Designing a minibinder against an ABM domain-containing protein

The site on this ABM domain-containing protein from a Poribacteria bacterium poses a mixed chemical problem. Its exposed β-strands need backbone hydrogen-bond partners, while the sheet between them presents aromatic and aliphatic side chains bordered by charges of both signs. Every structure and effect described here is predicted, and none rests on a binding measurement.

Target sequence: MSQYGTFYVVTAKHGVRPNRLKKFLLTEWFTALQSASGCLDVELWESQRSRGRYLVCELWESQEIYLQNSEKLWNEEKKDVFEKLNLYGTIQSN

Starting binder, 89 residues: MADERYRMPVLIEDDPAGRVRISLDFPAGSEEDARLVVRYLKEKRAELEARFGGRPVEIVPTSAYLRAVYRSVSANPELRRVASTRRRR

Modelled complex:
Amino acid sequence: MSQYGTFYVVTAKHGVRPNRLKKFLLTEWFTALQSASGCLDVELWESQRSRGRYLVCELWESQEIYLQNSEKLWNEEKKDVFEKLNLYGTIQSN
Amino acid sequence: MADERYRMPVLIEDDPAGRVRISLDFPAGSEEDARLVVRYLKEKRAELEARFGGRPVEIVPTSAYLRAVYRSVSANPELRRVASTRRRR
């Protein structure tokens, strides 16, 4: 069985206290992910080297389930939560 | 899409006959971010072994870049766990 993990870094926006981003992630962001079928575990870790930088870790039952249900989650079911993240932080794009 | 601006995926191959392999196959990005993922995996290894029935976990960086990052991550803490939500069902 192949489980699928995915990681991303969220950094507090200029002028946003890191704790506000952290609280949003722990409450609304995590609640949204927990509502998704096939999401097995979600973790939040904070960088000790860079203030306001957080690692989000998602574990899913499989890549197929992740692709299907994560897209539905963020583009449909909890789109408002996804867009609200922009008030607090930025997911780094590389 | 509004969804996948930056994600660092890993594939977890849960083979009951052998080891659990966690393959890191994500594009080069910020080295600091890649170091966070590697640190997470090194720190979480024992928990992952417990999750997979005590089978040994092998972390496999699949590119020269990720292998270099993997070797460079020190024992010094870079991350602190804030929360975990585990679904048992």

The binder pairs its first strand with target Q3 to F7, lays its second helix across the sheet, and runs its fourth strand and tail along target L40 to Q48. Mutations are always in the binder, and target residues are identified as such. Each mutant is compared with the reference, the best design so far, which is initially the starting binder.

Relative to the reference, E13S with R81I gives a predicted equivalent binder. Position 13 only grazes target S2 either way. I81 gives up the arginine's salt bridge to target E43 but rests against that residue and target W45, so the charge pair seems dispensable.

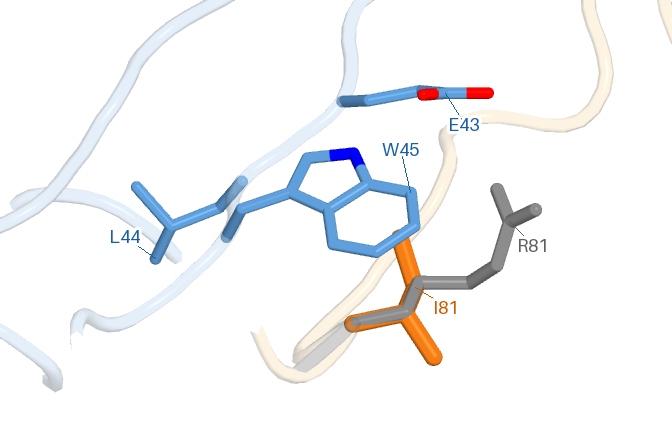
R81I beside target E43 and W45, with the old side chain gray, the new one orange and target residues blue. Dashes in these pictures mark polar contacts in a single prediction; the description keeps to bonds found in a majority of the models.

Predicted affinity following P9H is maintained. Histidine lies against target Y4, as proline does in this first-strand position, and the reference stays unchanged.

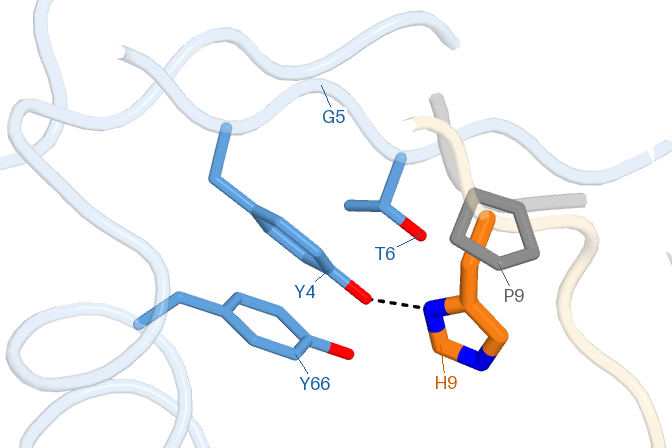
P9H with target Y4, G5, T6 and Y66.

The V37F mutant is predicted to underperform the reference. V37, in the second helix, sits against target F7, and the mutant has no reliable modelled placement. A phenyl ring may be too bulky for that space.

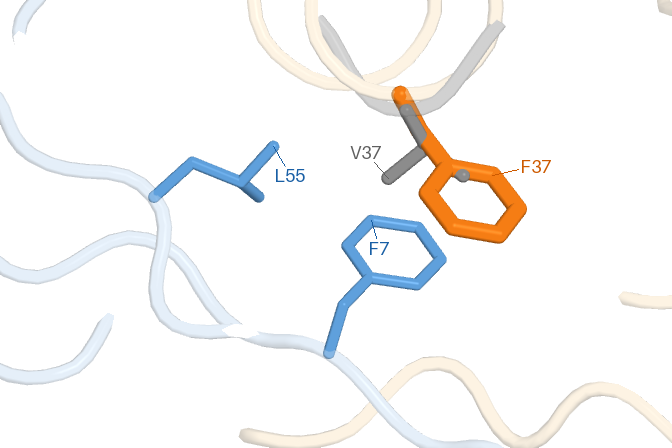
V37F with target F7 and L55.

I12P with E13D makes a poorer binder in the prediction, with an uncertain binding mode. I12 pairs its backbone with target Q3, while E13 hardly reaches target S2. Proline lacks an amide hydrogen and could disrupt the pairing, though its effect is not isolated.

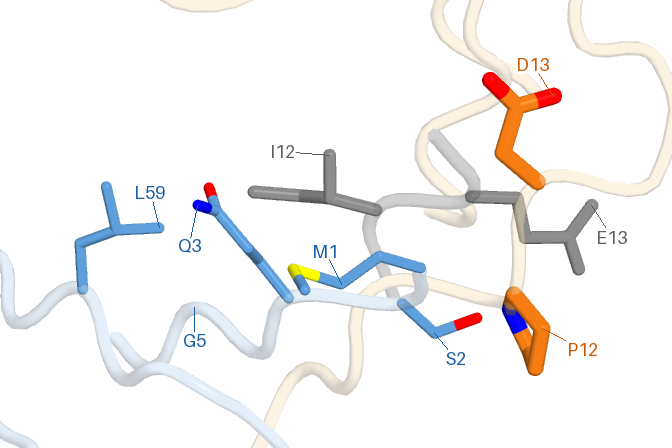
I12P and E13D, laid onto the reference pose, near target M1, S2 and Q3.

Computed affinity decreases following R51T with L79Y. In the reference, R51 forms a salt bridge with target D41 and touches target L59, while L79 nestles against target W45 and L55. The mutant's position is unresolved, so either a lost charge pair or crowding by tyrosine could contribute.

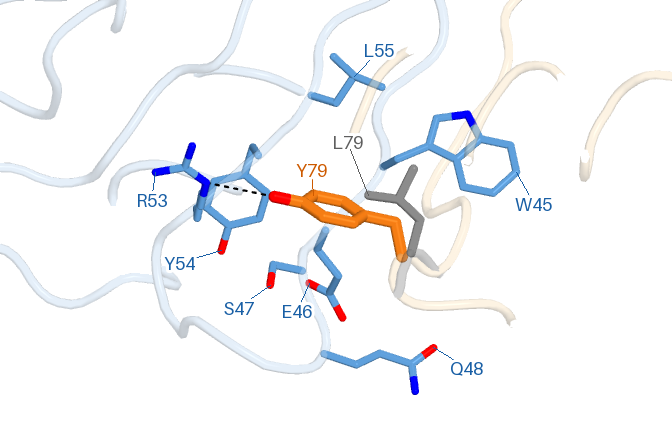
L79Y with target W45, S47, R53 and L55.

The binder with R7F and R87Y is expected to fall short of the reference. R7 forms a salt bridge with target E58, and R87 hydrogen-bonds to the target backbone at Q34, A36 and C39. Aromatic rings cannot readily reproduce those interactions, but no dependable complex emerges to show which change matters.

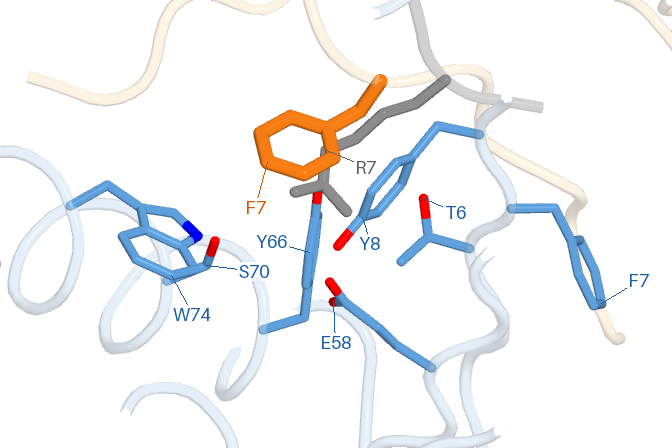
R7F with target Y8, E58, Y66 and W74.

L36F with R51Q yields a predicted weaker binder that docks ambiguously. L36 only brushes target V9, S47, R53 and L55. Phenylalanine adds bulk there and glutamine removes the charge facing target D41, but their effects cannot be separated.

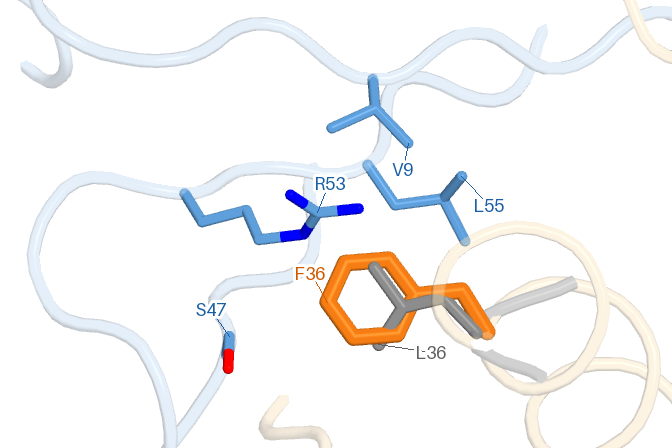
L36F with target V9, S47, R53 and L55.

Modelled affinity holds steady following D14N with R86K. N14 makes faint contact with target M1, and K86 loses the backbone hydrogen bond that R86 makes to target D41. That tail contact appears to contribute little.

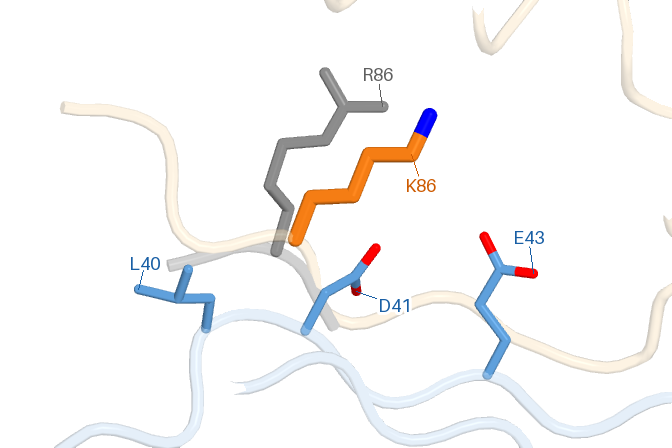
R86K with target L40, D41 and E43.

The V37I mutant trails the reference in predicted binding and finds no well-defined pose. Isoleucine is just one methylene larger than valine. Taken with V37F, this suggests very little spare room against target F7.

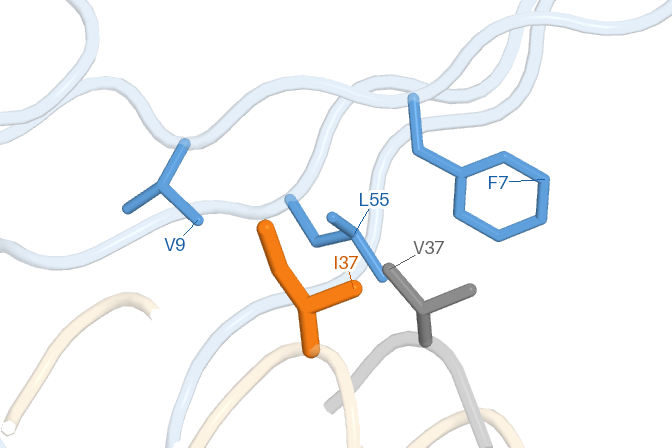
V37I with target F7, V9 and L55.

I12K with E78R makes a far poorer binder by prediction, and its placement is unreliable. Lysine replaces a β-branched residue resting on target Q3. Arginine replaces the salt-bridge partner of target R49 with a like charge, so repulsion may account for part of the loss.

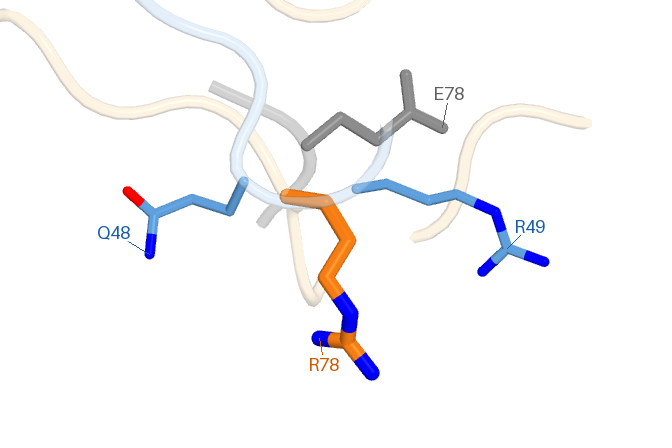
E78R with target Q48 and R49.

Expected affinity falls following V10L. V10 pairs with the backbone of target G5 and fits against it and target F7. The mutant's complex is poorly defined, but leucine's longer reach plausibly pushes the paired strands apart.

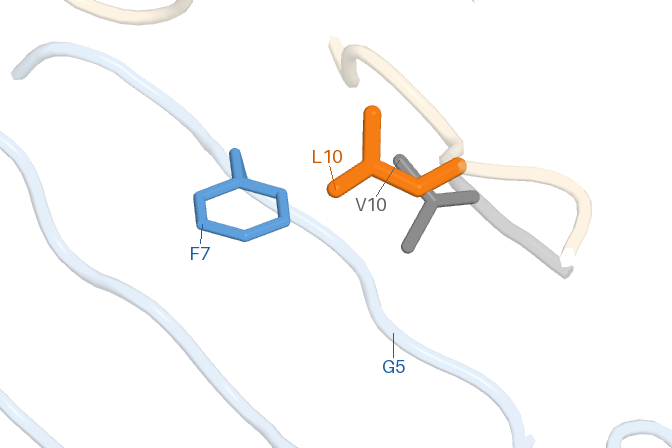
V10L with target G5 and F7.

The binder with V10A and A83D is predicted to outbind the reference by a wide margin. A10 keeps the pairing and contact with target G5 while drawing back from target F7. D83 loses the backbone bond to target L44, and the neighbouring tail loosens. These losses do not explain the gain. Relief of crowding at position 10 would fit the V10L result, but neither mutation is tested alone. Both enter the new reference.

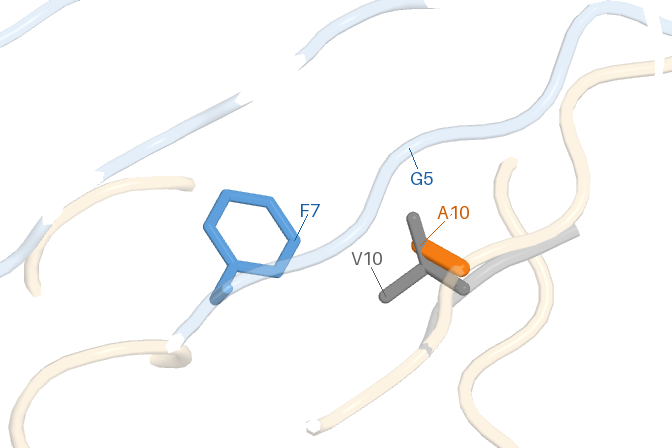
V10A with target G5 and F7.

Against this reference, D3V with R7A gives a predicted equivalent binder. Where D3 barely reaches target F82, V3 settles among target Y8, W29, W74 and F82. A7 loses the salt bridge to target E58 and the hydrogen bond to target Y66. The nonpolar gain may offset the polar loss, and neither mutation is kept.

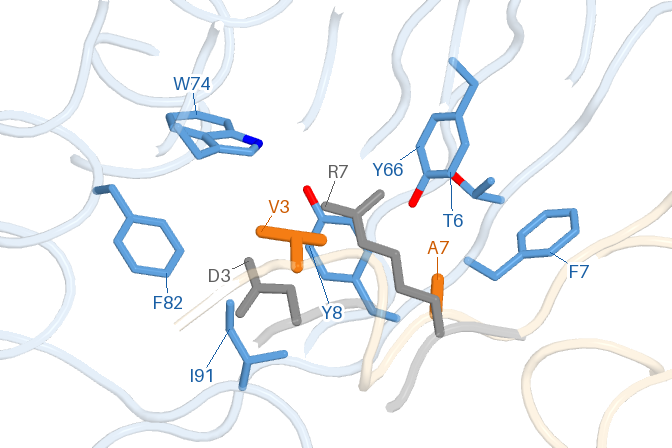
R7A and D3V with target Y8, Y66, W74 and F82.

Predicted affinity increases following P9H with P77G. H9 adds a hydrogen bond to its contact with target Y4, and the adjacent M8 gains a backbone hydrogen bond to target T6. G77, in a loop, merely skims target Q48. P9H alone was neutral in the starting binder, so the benefit may depend on G77 or on the mutations adopted earlier. Both are carried forward.

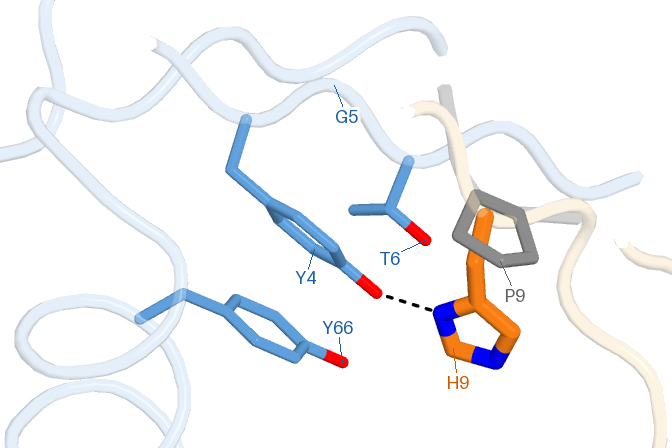
P9H with target Y4, G5, T6 and Y66.

The F52Y mutant surpasses the reference in computed binding. F52, just after the second helix, scarcely meets target Q3, whereas Y52 hydrogen-bonds to it and lies against both it and target M1. Binder D14 also gains backbone pairing with target M1. The added hydroxyl probably helps secure the target's N-terminus, and this mutant becomes the reference.

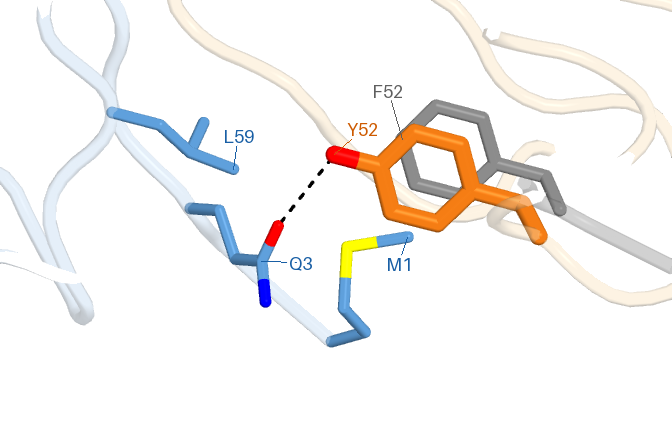
F52Y with target M1, Q3 and L59.

K44R with R51D leaves the binder predicted to be just as good. R44 keeps the salt bridge to target E43 and adds contact with target W45, while D51 loses hold of target D41 and L59. The R51 salt bridge is therefore apparently not essential here, which cautions against blaming its loss for the earlier R51T and R51Q results.

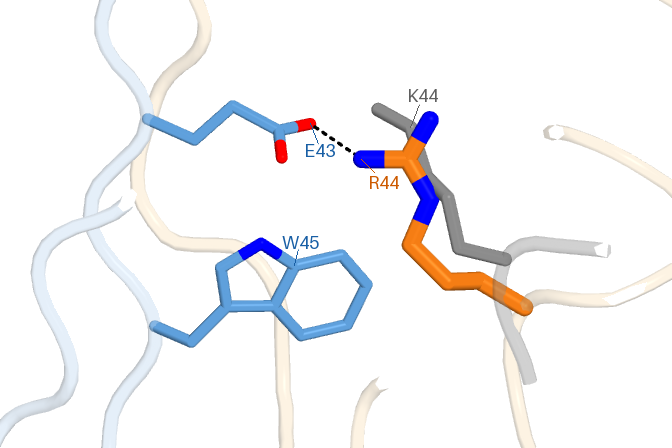
K44R with target E43 and W45.

Modelled affinity drops following E32W with E78W. Both tryptophans lie against target R49, and W32 also against target R53, but the salt bridge from E32 to target R53 and the hydrogen bond from E78 to target S47 disappear. This basic patch seems better served by carboxylates than by large rings.

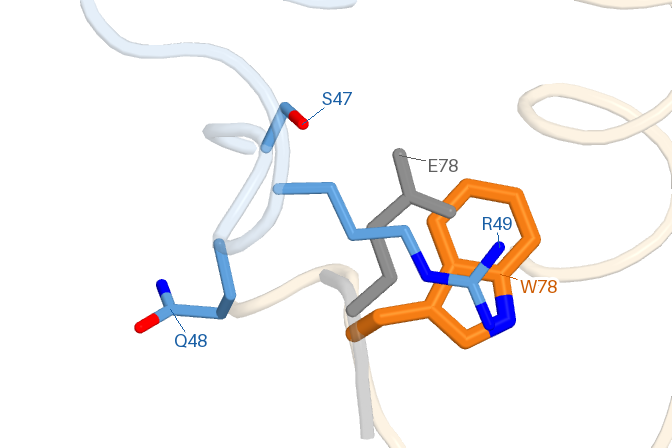
E78W with target S47, Q48 and R49.

The binder with D3N and D83A is expected to match the reference. N3 touches target I91 as D3 does. Restoring A83 recovers the backbone bond to target L44, and tail pairing with target L40 and V42 returns. The lack of any benefit suggests that these tail bonds count for little.

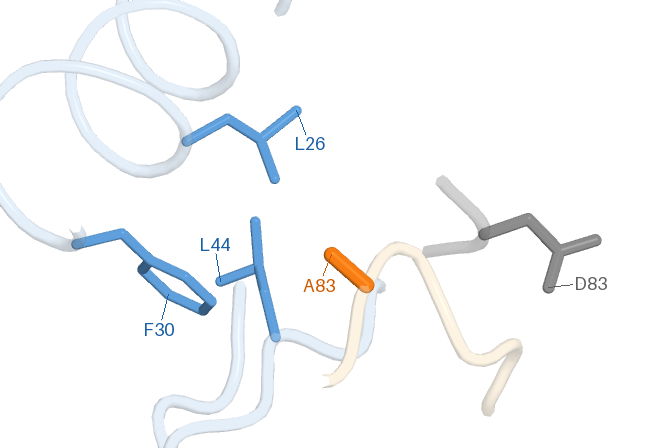
D83A with target L26, F30 and L44, the old binder laid onto the new pose.

Y40H with N76D produces a binder of comparable predicted strength. H40 stays against target W45 and L55 but loses the tyrosine's contacts with target F7 and C57 and its hydrogen bond to target E43. D76 forms a salt bridge with target R49, which the asparagine only approaches, and this may compensate. The reference is retained.

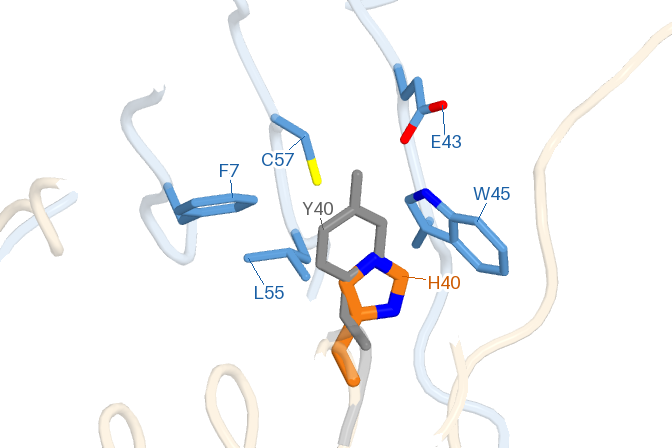
Y40H with target F7, E43, W45, L55 and C57.

The best design overall carries P9H, V10A, F52Y, P77G and A83D. It has a confidently modelled interface and is predicted to bind far better than the starting binder.

Final sequence: MADERYRMHALIEDDPAGRVRISLDFPAGSEEDARLVVRYLKEKRAELEARYGGRPVEIVPTSAYLRAVYRSVSANGELRRVDSTRRRR

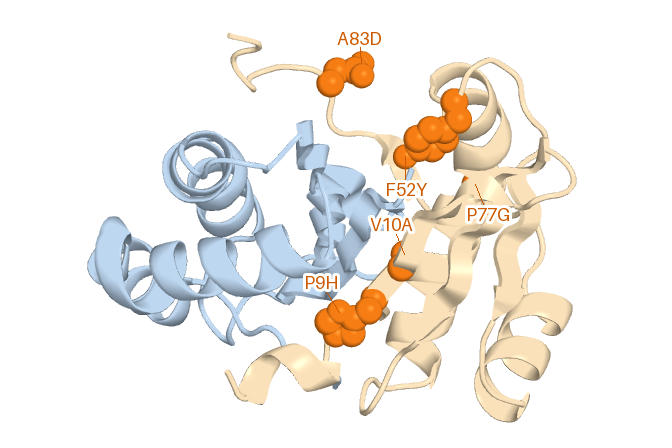
The final complex, with the target pale blue, the binder pale orange and side chains that differ from the start as orange spheres.

The predictions favor a binder that pairs closely with both target strands, through binder positions 8 to 14 along target M1 to F7 and positions 78 to 82 along target L44 to Q48. Side chains facing target G5 and F7 do best when compact, with alanine at 10 and valine at 37, and enlarging either is disfavored. Tyrosine at 52 supplies a ring and a hydrogen bond for target M1 and Q3, histidine at 9 is compatible with target Y4, and Y40 and L79 cover the nonpolar surface around target W45.

The predictions also favor acidic residues at 32 and 78, near target R53 and R49. On the evidence of paired mutations, tryptophans there, arginine at 78, and proline or lysine at 12 are best avoided. The salt bridges from binder positions 7, 51 and 81 and the bonds made by the far end of the tail appear more negotiable.